Nanobody substitutions against a TetR/AcrR family transcriptional regulator

The target, a TetR/AcrR family transcriptional regulator: MDRSTDHRSQPGARPGPSRRTDAERNRTRILDTARTVLEQDPDASMQSIAKLTGIGQGTLYRNFPNREALVLAVHRRDVQDLIDAAPRLAAGSPPLVALRRWLDELGSYGRIKHGLAGALNSTTRERLATEGYDPVVDAMGTLLRACQQAGEVRADVTADDLLLLVGFLWRISPDENFETRSSHLLDLVMDALRRPAT

The starting nanobody: QVQLQESGGGLVQPGGSLRLSCAASGFMFYDYGMSWVRQAPGEGREWVSRITAYSGYRFYADSVKGRFTIARDNVKNTLYLLMDSLKSDDTAVYYCARNPEFRIGRDSFDYWGQGTQVTVSS

Co-folded model of the target and the binder:
């Protein structure tokens, strides 16, 4: 990008190019901060998120016109990262390890999704509940199939079944015991997957 | 309107290097995975490389691993392909392509640039 010229090389634009560049950098910081804050406090306000990022409220609202838009953007980023993690983990790890690590990432996604649902209007809550479901099931399926093809996981479990089995990840309170409890339950799920079908 | 404009192609000798650029506009570049796809004369399109949104993980076709590097600059809204150790088999039109949201596949693209020609010839 032309750094917009140049400051003043031509009127009308501005300081515009420098501001647009700052807005794009700010989008990354906003999403990172919002994810962290909303994971801890699903009711966090746009004002508090702006304050924690150090970004003016005007810049925040230019990127995200309202709280619902910000929540959906965090959700979309989390879903996309989770989907992309499947081929990444598959390329770098044995199938069972890839699946387990991916399920750990699913837990982080699930907490944000469920923590936010109660604070949103019904339309946004519906979108949060359904957006990303099919792609997440597809990503899980690629990892699960690799395990089944390697003979390491029973063949009679579908990706939909596995998603239901790990539903506890977004039902457990996000308190100090969350990681220990979720890890234990995931170990039990992995043990169940490794048993012969009959 | 989504626009993707490639540049940096040209004629190069075997073993040479090129850097392709793709300027993106009309969408929030940071939010999308991006790919390079090539088409040799008389051939179908071949996916070359992908870089994911956000975390920026990089994937490569086996034919280019170790020789090509994909990169993105989310400040300048630009995608790059650094091609080293070029071979005659790399001769193709190289396209910048955007990956749609929520898709895993290497062949899932919703917008394309017009392409830039790379020719590797002695």
């Amino acid at each position: 990008m032309d750094r917009s010229t140049d400051h003043r090389s031509q009127p009308g634009a501005r300081p515009g190019p420098s501001r647009r560049t700052d807005a794009e950098r700010n989008r990354t910081r906003i999403l990172d901060t919002a994810r962290t804050v909303l994971e801890q406090d699903p009711d966090a306000s746009m004002q508090s998120i702006a304050k924690l990022t150090g970004i003016g409220q005007g810049t925040l609202y230019r990127n995200f016109p309202n709280r619902e838009a910000l929540v959906l953007a965090v959700h979309r980023r989390d879903v996309q990262d989770l989907i992309d993690a499947a081929p990444r983990l598959a390329a770098g790890s044995p199938p069972l390890v890839a699946l387990r690590r991916w399920l750990d990432e699913l837990g982080s996604y699930g907490r944000i999704k469920h923590g936010l649902a109660g604070a949103l209007n019904s339309t946004t809550r519906e979108r949060l509940a359904t957006e990303g479901y099919d792609p997440v099931v597809d990503a899980m399926g690629t990892l699960l199939r690799a395990c089944q093809q390697a003979g390491e996981v029973r063949a009679d479990v579908t990706a939909d079944d596995l998603l239901l089995l790990v539903g506890f990840l977004w039902r457990i309170s996000p308190d100090e015991n969350f990681e220990t409890r979720s890890s234990h339950l995931l170990d039990l799920v992995m043990d169940a997957l490794r048993r012969p079908a009959t | 309107q989504v626009q993707l404009q490639e540049s940096g192609g040209g004629l190069v000798q075997p073993g040479g290097s090129l850097r392709l650029s793709c300027a993106a506009s009309g969408f929030m570049f940071y939010d999308y995975g991006m790919s390079w796809v090539r088409q040799a004369p008389g051939e179908g399109r071949e996916w070359v490389s992908r870089i994911t949104a956000y975390s920026g993980y990089r994937f490569y076709a086996d034919s280019v691993k170790g020789r090509f590097t994909i990169a993105r600059d989310n400040v300048k809204n630009t995608l790059y392909l650094l091609m080293d150790s070029l071979k005659s088999d790399d001769t193709a039109v190289y396209y910048c392509a955007r990956n749609p949201e929520f898709r895993i596949g290497r062949d899932s693209f919703d917008y394309w640039g017009q392409g830039t020609q790379v020719t590797v010839s002695s």

The site is mostly helical. With residues numbered sequentially along each chain, the target offers nonpolar side chains at V79, I83, P87, P135 and A139, among polar and charged ones such as R27, R76, Q80, D81, D84 and R88. All structures and binding effects here are model predictions, and experiments might show otherwise.

Each mutant is compared with the baseline, the best design so far, and its substitutions are kept only if it ranks higher. Substitutions are always in the binder, whose binding loops are CDR1, CDR2 and CDR3.

Is binding lost with T52->R and F102->Q?

Result: Yes, predicted binding declines sharply. In the baseline, T52 in CDR2 rests against target D84, while F102 in CDR3 packs against target R76, V79, I83 and P135. The mutant cannot be placed reliably. Losing the ring or crowding position 52 could each be responsible.

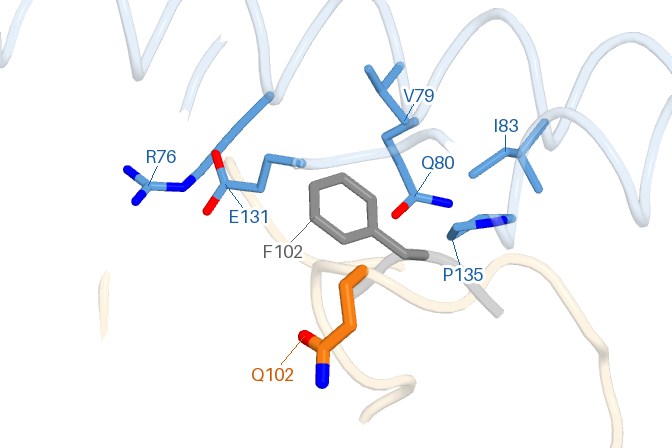
F102->Q overlaid on the baseline pose, with the old side chain gray, the new one orange, and target residues including R76, V79, I83 and P135 blue. Dashes in these pictures mark polar contacts in a single prediction; some don't hold up in repeat predictions, and the text doesn't count them.

Is the F59->H mutant a tighter or a looser binder?

Result: Far looser, by prediction. F59 in CDR2 lies against target P87 and R88, and with histidine no dependable pose emerges. A smaller, more polar ring probably covers the proline and the arginine's hydrocarbon stem less well.

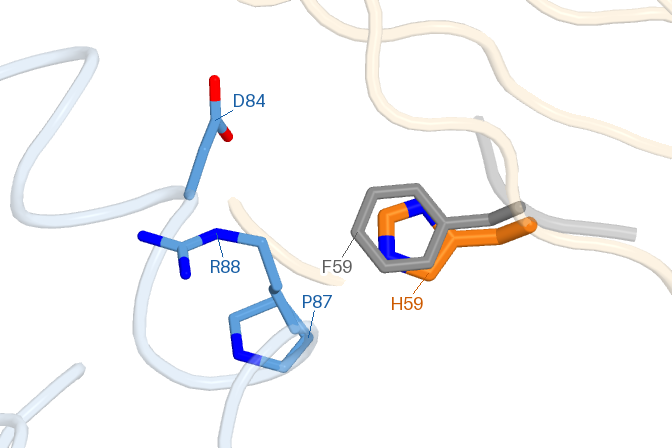
F59->H beside target D84, P87 and R88.

With Y30->L and A53->N, would the binder hold on more firmly?

Result: No, much less firmly in the model. Y30 in CDR1 leans on target T28, and A53 in CDR2 grazes target Q80, D81 and D84. The new contacts are uncertain. Asparagine may not fit where alanine does, but the two effects cannot be separated.

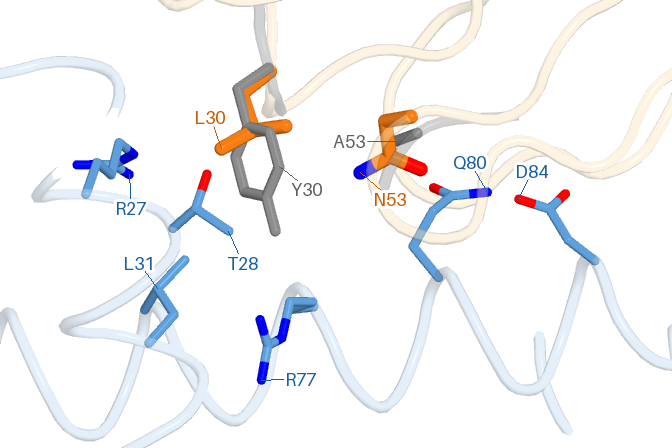
Y30->L and A53->N on the baseline pose, near target T28, Q80 and D84.

What do D31->N and F59->Y do to binding?

Result: They greatly weaken predicted binding. D31 in CDR1 forms a salt bridge with target R27, which neutral asparagine cannot keep, and tyrosine adds a hydroxyl to the ring facing target P87 and R88. With no trustworthy pose, either remains a suspect.

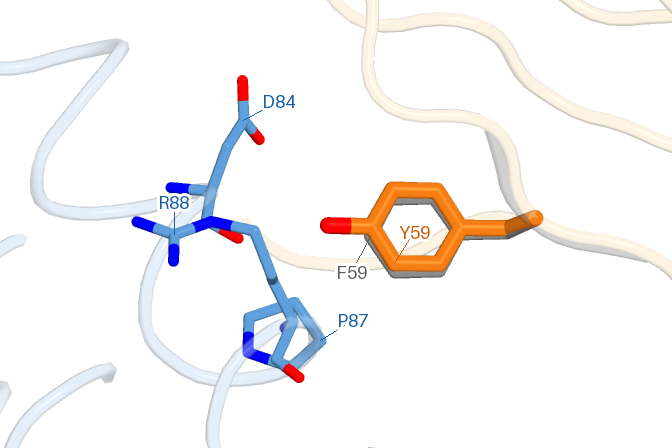
F59->Y on the baseline pose, with target D84, P87 and R88.

Should we worry that Y30->Q and F59->V might wreck binding?

Result: Yes, binding is predicted to worsen severely. The rings that meet target T28, P87 and R88 are gone, and the binder's placement becomes unclear. Short, branched valine probably cannot span the surface that F59 covers.

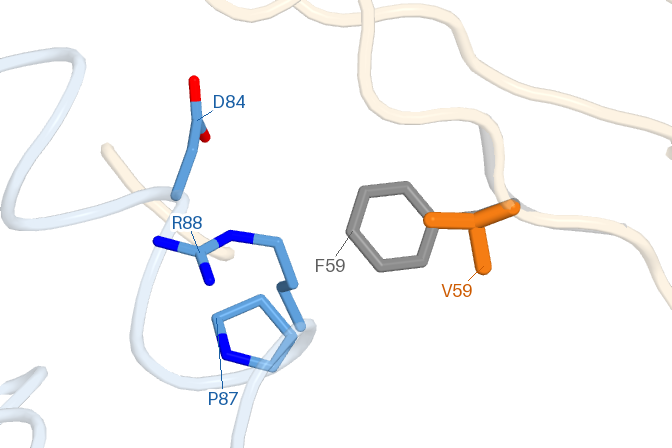
F59->V on the baseline pose, facing target D84, P87 and R88.

Would adopting M28->T and Y30->S improve our binder?

Result: No, it is a large predicted setback. In CDR1, M28 lies along target R27 and Y30 meets target T28. The shorter, polar replacements may leave that helix poorly covered, though there is no reliable structure to confirm it.

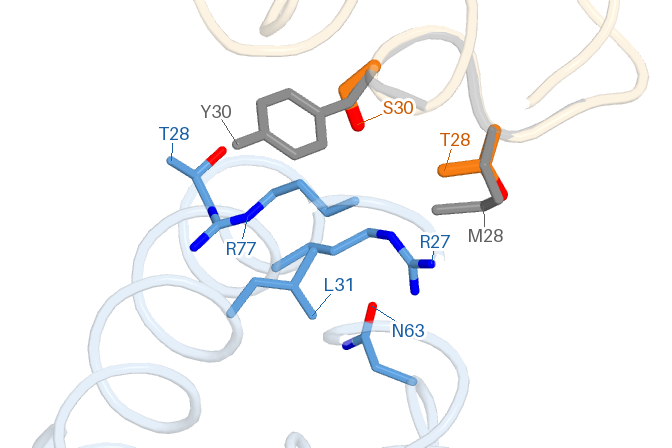
M28->T and Y30->S on the baseline pose, near target R27, T28 and L31.

Do R50->I and I104->P cost us binding?

Result: Yes, computed binding falls steeply. R50 in CDR2 only brushes target D84, whereas I104 in CDR3 nestles among target I83, P87, D138 and A139. The mutant's pose is unresolved. Proline may both shrink that packing and bend the loop, but it is not tested alone.

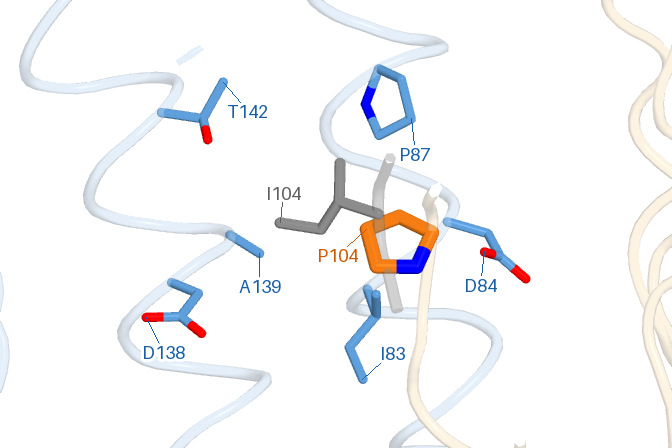
I104->P among target I83, P87, D138 and A139.

Do Y54->F and I104->V make a tighter or a looser binder?

Result: A much looser one, the model predicts. Y54 in CDR2 lies across target R77, Q80 and D81 and loses its hydroxyl, while I104 loses one carbon near target I83 and A139. Even these small trims leave no convincing pose, suggesting that at least one position needs a close fit.

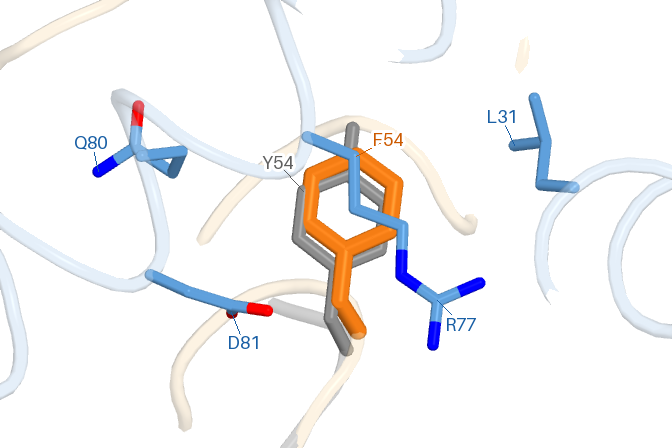
Y54->F beside target R77, Q80 and D81.

Would Y54->P and S55->K give a firmer hold?

Result: No, the expected hold is far weaker. Proline removes the ring facing target R77, Q80 and D81 and constrains the CDR2 backbone. Lysine replaces a small serine that skims target D81. The new arrangement is uncertain, but any charge attraction seems insufficient to compensate.

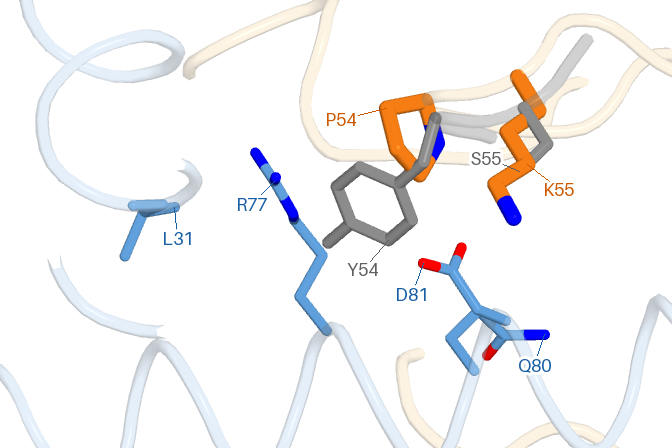
Y54->P and S55->K with target R77, Q80 and D81.

What does D31->K do to binding?

Result: It weakens modelled binding drastically, and no clear pose survives. The aspartate that pairs with target R27 becomes a positive side chain, so attraction probably turns into repulsion. Here the loss traces to a single substitution.

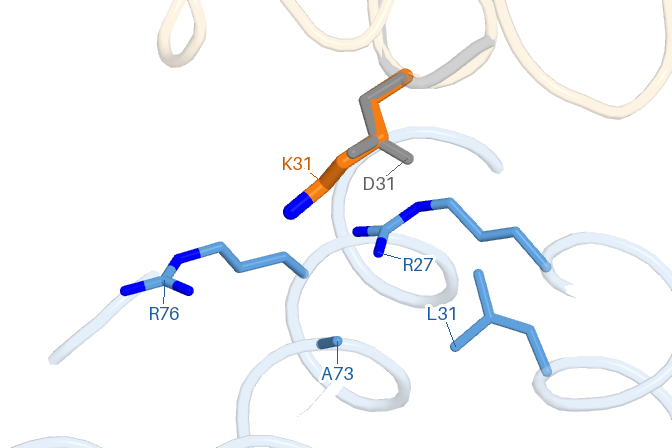
D31->K on the baseline pose, near target R27, L31 and R76.

Is there reason to worry about D31->K together with E101->P?

Result: Yes, binding is predicted to be far worse. The salt bridge to target R27 is again removed, while E101 in CDR3 has only glancing contact with target R76 and Q80 to lose. The pose is doubtful, and since D31->K is damaging alone, we learn little about the proline.

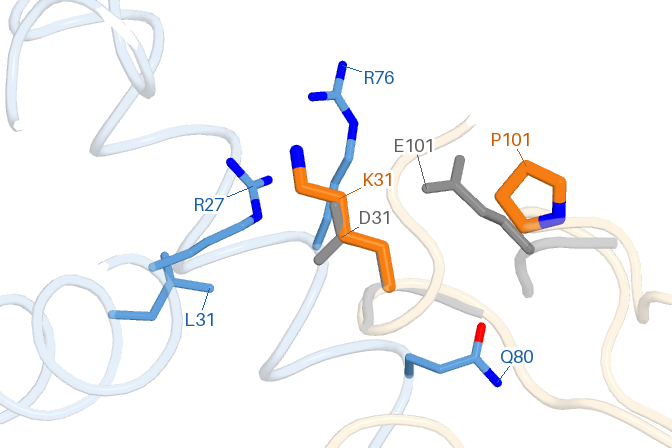
D31->K and E101->P on the baseline pose, with target R27, R76 and Q80.

Would switching to Y57->L and E101->R be an improvement?

Result: No, a major setback is predicted. Y57 in CDR2 rests on target R88, and leucine lacks its flat aromatic face. Arginine at 101 brings positive charge near target R76. Either could explain why the model cannot settle on a complex.

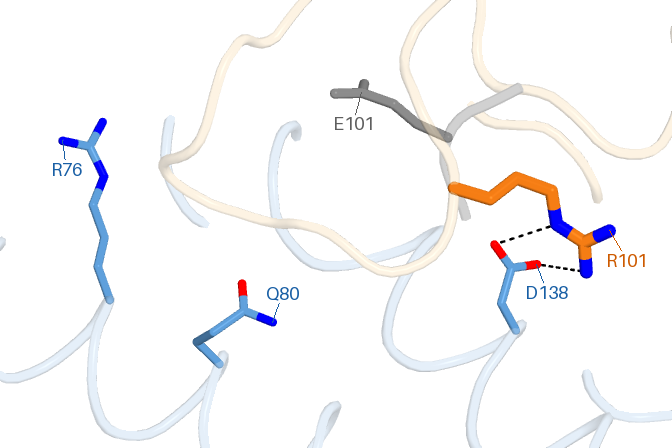
E101->R near target R76, Q80 and D138.

Is binding lost with F59->L and R103->K?

Result: Yes, it declines heavily in the prediction, leaving the new contacts unknown. R103 in CDR3 only lightly touches target Q80, I83, D84 and P135, and lysine keeps its charge. Suspicion therefore leans toward the loss of the F59 ring from target P87 and R88, without proof.

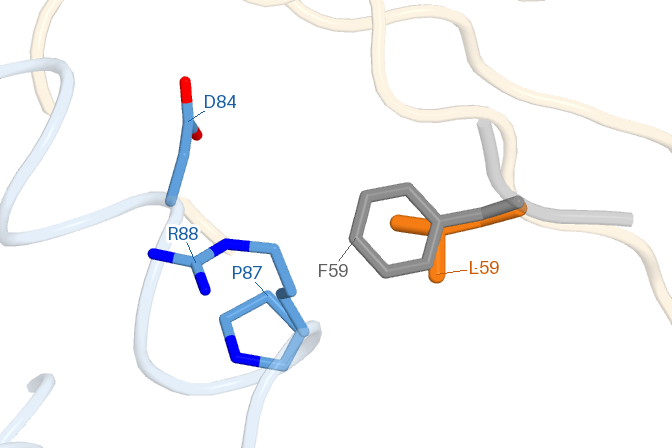
F59->L facing target D84, P87 and R88.

Is the mutant with Y57->D and F59->Y tighter or looser than the baseline?

Result: Far looser, as computed. Both rings that meet target R88 are altered, and no credible pose results. Aspartate could in principle pair with that arginine, but it gives up aromatic packing and may be repelled by target D84.

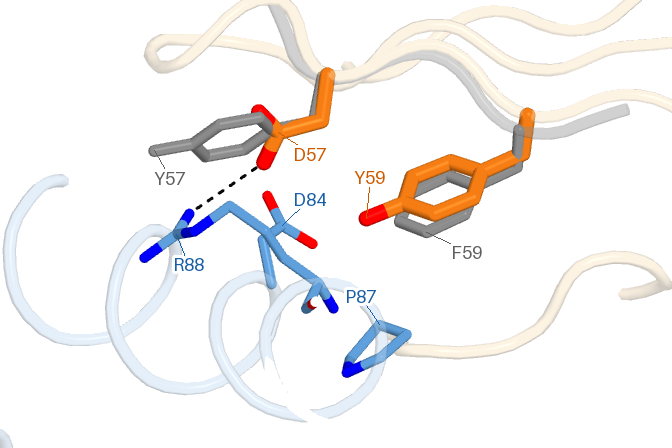
Y57->D and F59->Y beside target D84, P87 and R88.

With R106->F, would the binder grip the target more firmly?

Result: Yes, more firmly by prediction. R106 in CDR3 has no lasting contact with the target, whereas phenylalanine packs against target P87. Binder F102 also gains packing on target Q80. Aromatic faces sit well on proline rings, so the gain probably comes from extending the nonpolar contact. This mutant becomes the baseline.

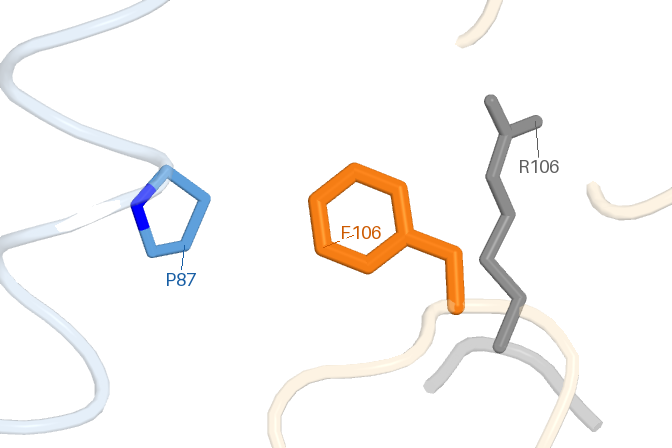
R106->F beside target P87.

What do E101->P and G105->R do to binding?

Result: They strengthen predicted binding. In the current baseline E101 forms a salt bridge with target R76, yet its replacement merely grazes target Q80, and position 105 makes no steady contact before or after. These local contacts do not explain the gain. Elsewhere, binder S55 gains a backbone hydrogen bond to target D81, and binder Y57 gains packing on target D84, so a reshaped CDR3 may seat CDR2 better. Both substitutions join the baseline, with neither credited alone.

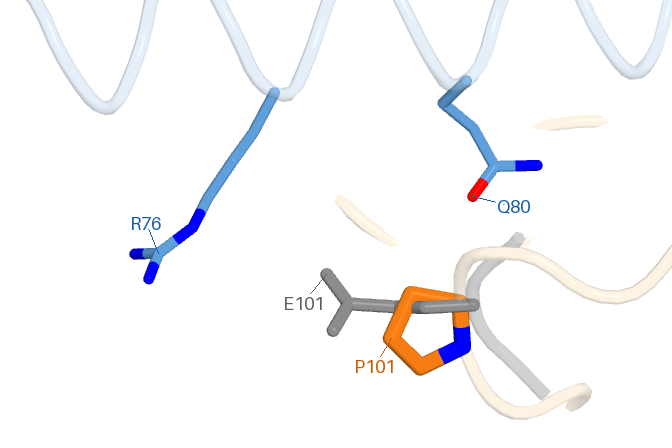
E101->P near target R76 and Q80.

Should we fear for binding with Y30->E and R50->T?

Result: No, they are expected to enhance it. Y30, which in this baseline lies against target R27 and T28, gives way to a glutamate that forms a salt bridge with R27. R50, by now paired with target D84, becomes a threonine with no persistent contact. One salt bridge is gained and another lost. A second acid may suit target R27, but the benefit belongs to the pair, and both are kept.

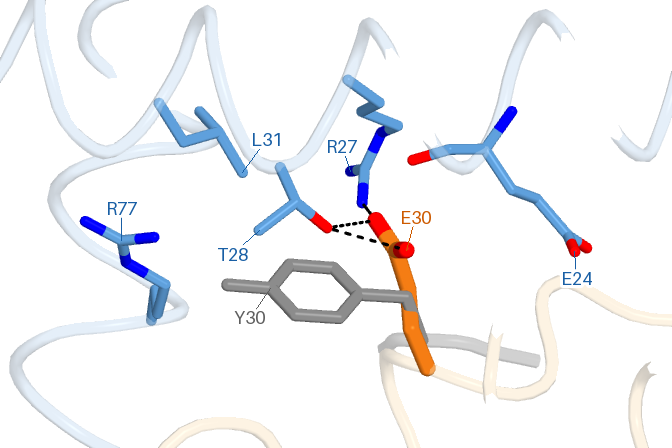
Y30->E with target E24, R27 and T28.

The best design overall carries Y30->E, R50->T, E101->P, G105->R and R106->F. It ranks far above the start, and its interface is predicted with confidence.

Its sequence: QVQLQESGGGLVQPGGSLRLSCAASGFMFEDYGMSWVRQAPGEGREWVSTITAYSGYRFYADSVKGRFTIARDNVKNTLYLLMDSLKSDDTAVYYCARNPPFRIRFDSFDYWGQGTQVTVSS

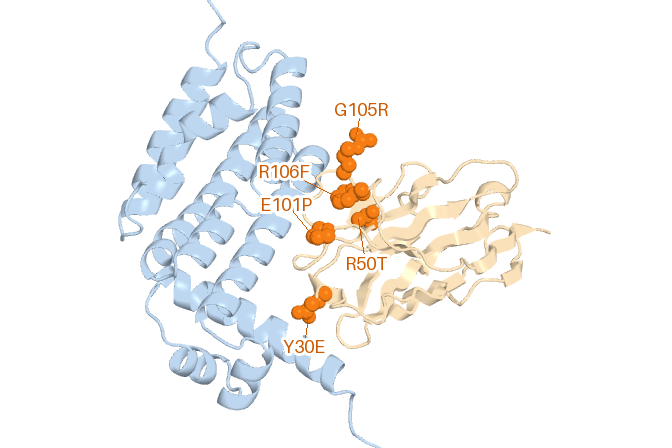
The final complex, with the target pale blue, the binder pale orange, and side chains that differ from the start as orange spheres.

So what does this target want from a binder? At target R27, the predictions favor acidic side chains at binder positions 30 and 31, with M28 packed alongside. Along the target helix from R77 to R88, they favor the binder's aromatic Y54, Y57 and F59, with small polar T52 and S55 meeting target D84 and D81. On the nonpolar patch, they favor binder F102 against target V79, I83 and P135, binder I104 against target A139, and phenylalanine at 106 against target P87.

The clearest things to avoid are lysine at binder position 31 and histidine at 59, each predicted to be very harmful alone. Every mutant that replaces F59 fares badly, as do those altering Y54, Y57, F102 or I104, although the evidence for those four comes only from paired substitutions. Salt bridges are not equally valuable, either: the predictions favor keeping those to target R27, while those from binder positions 50 and 101 can be given up in mutants that rank higher.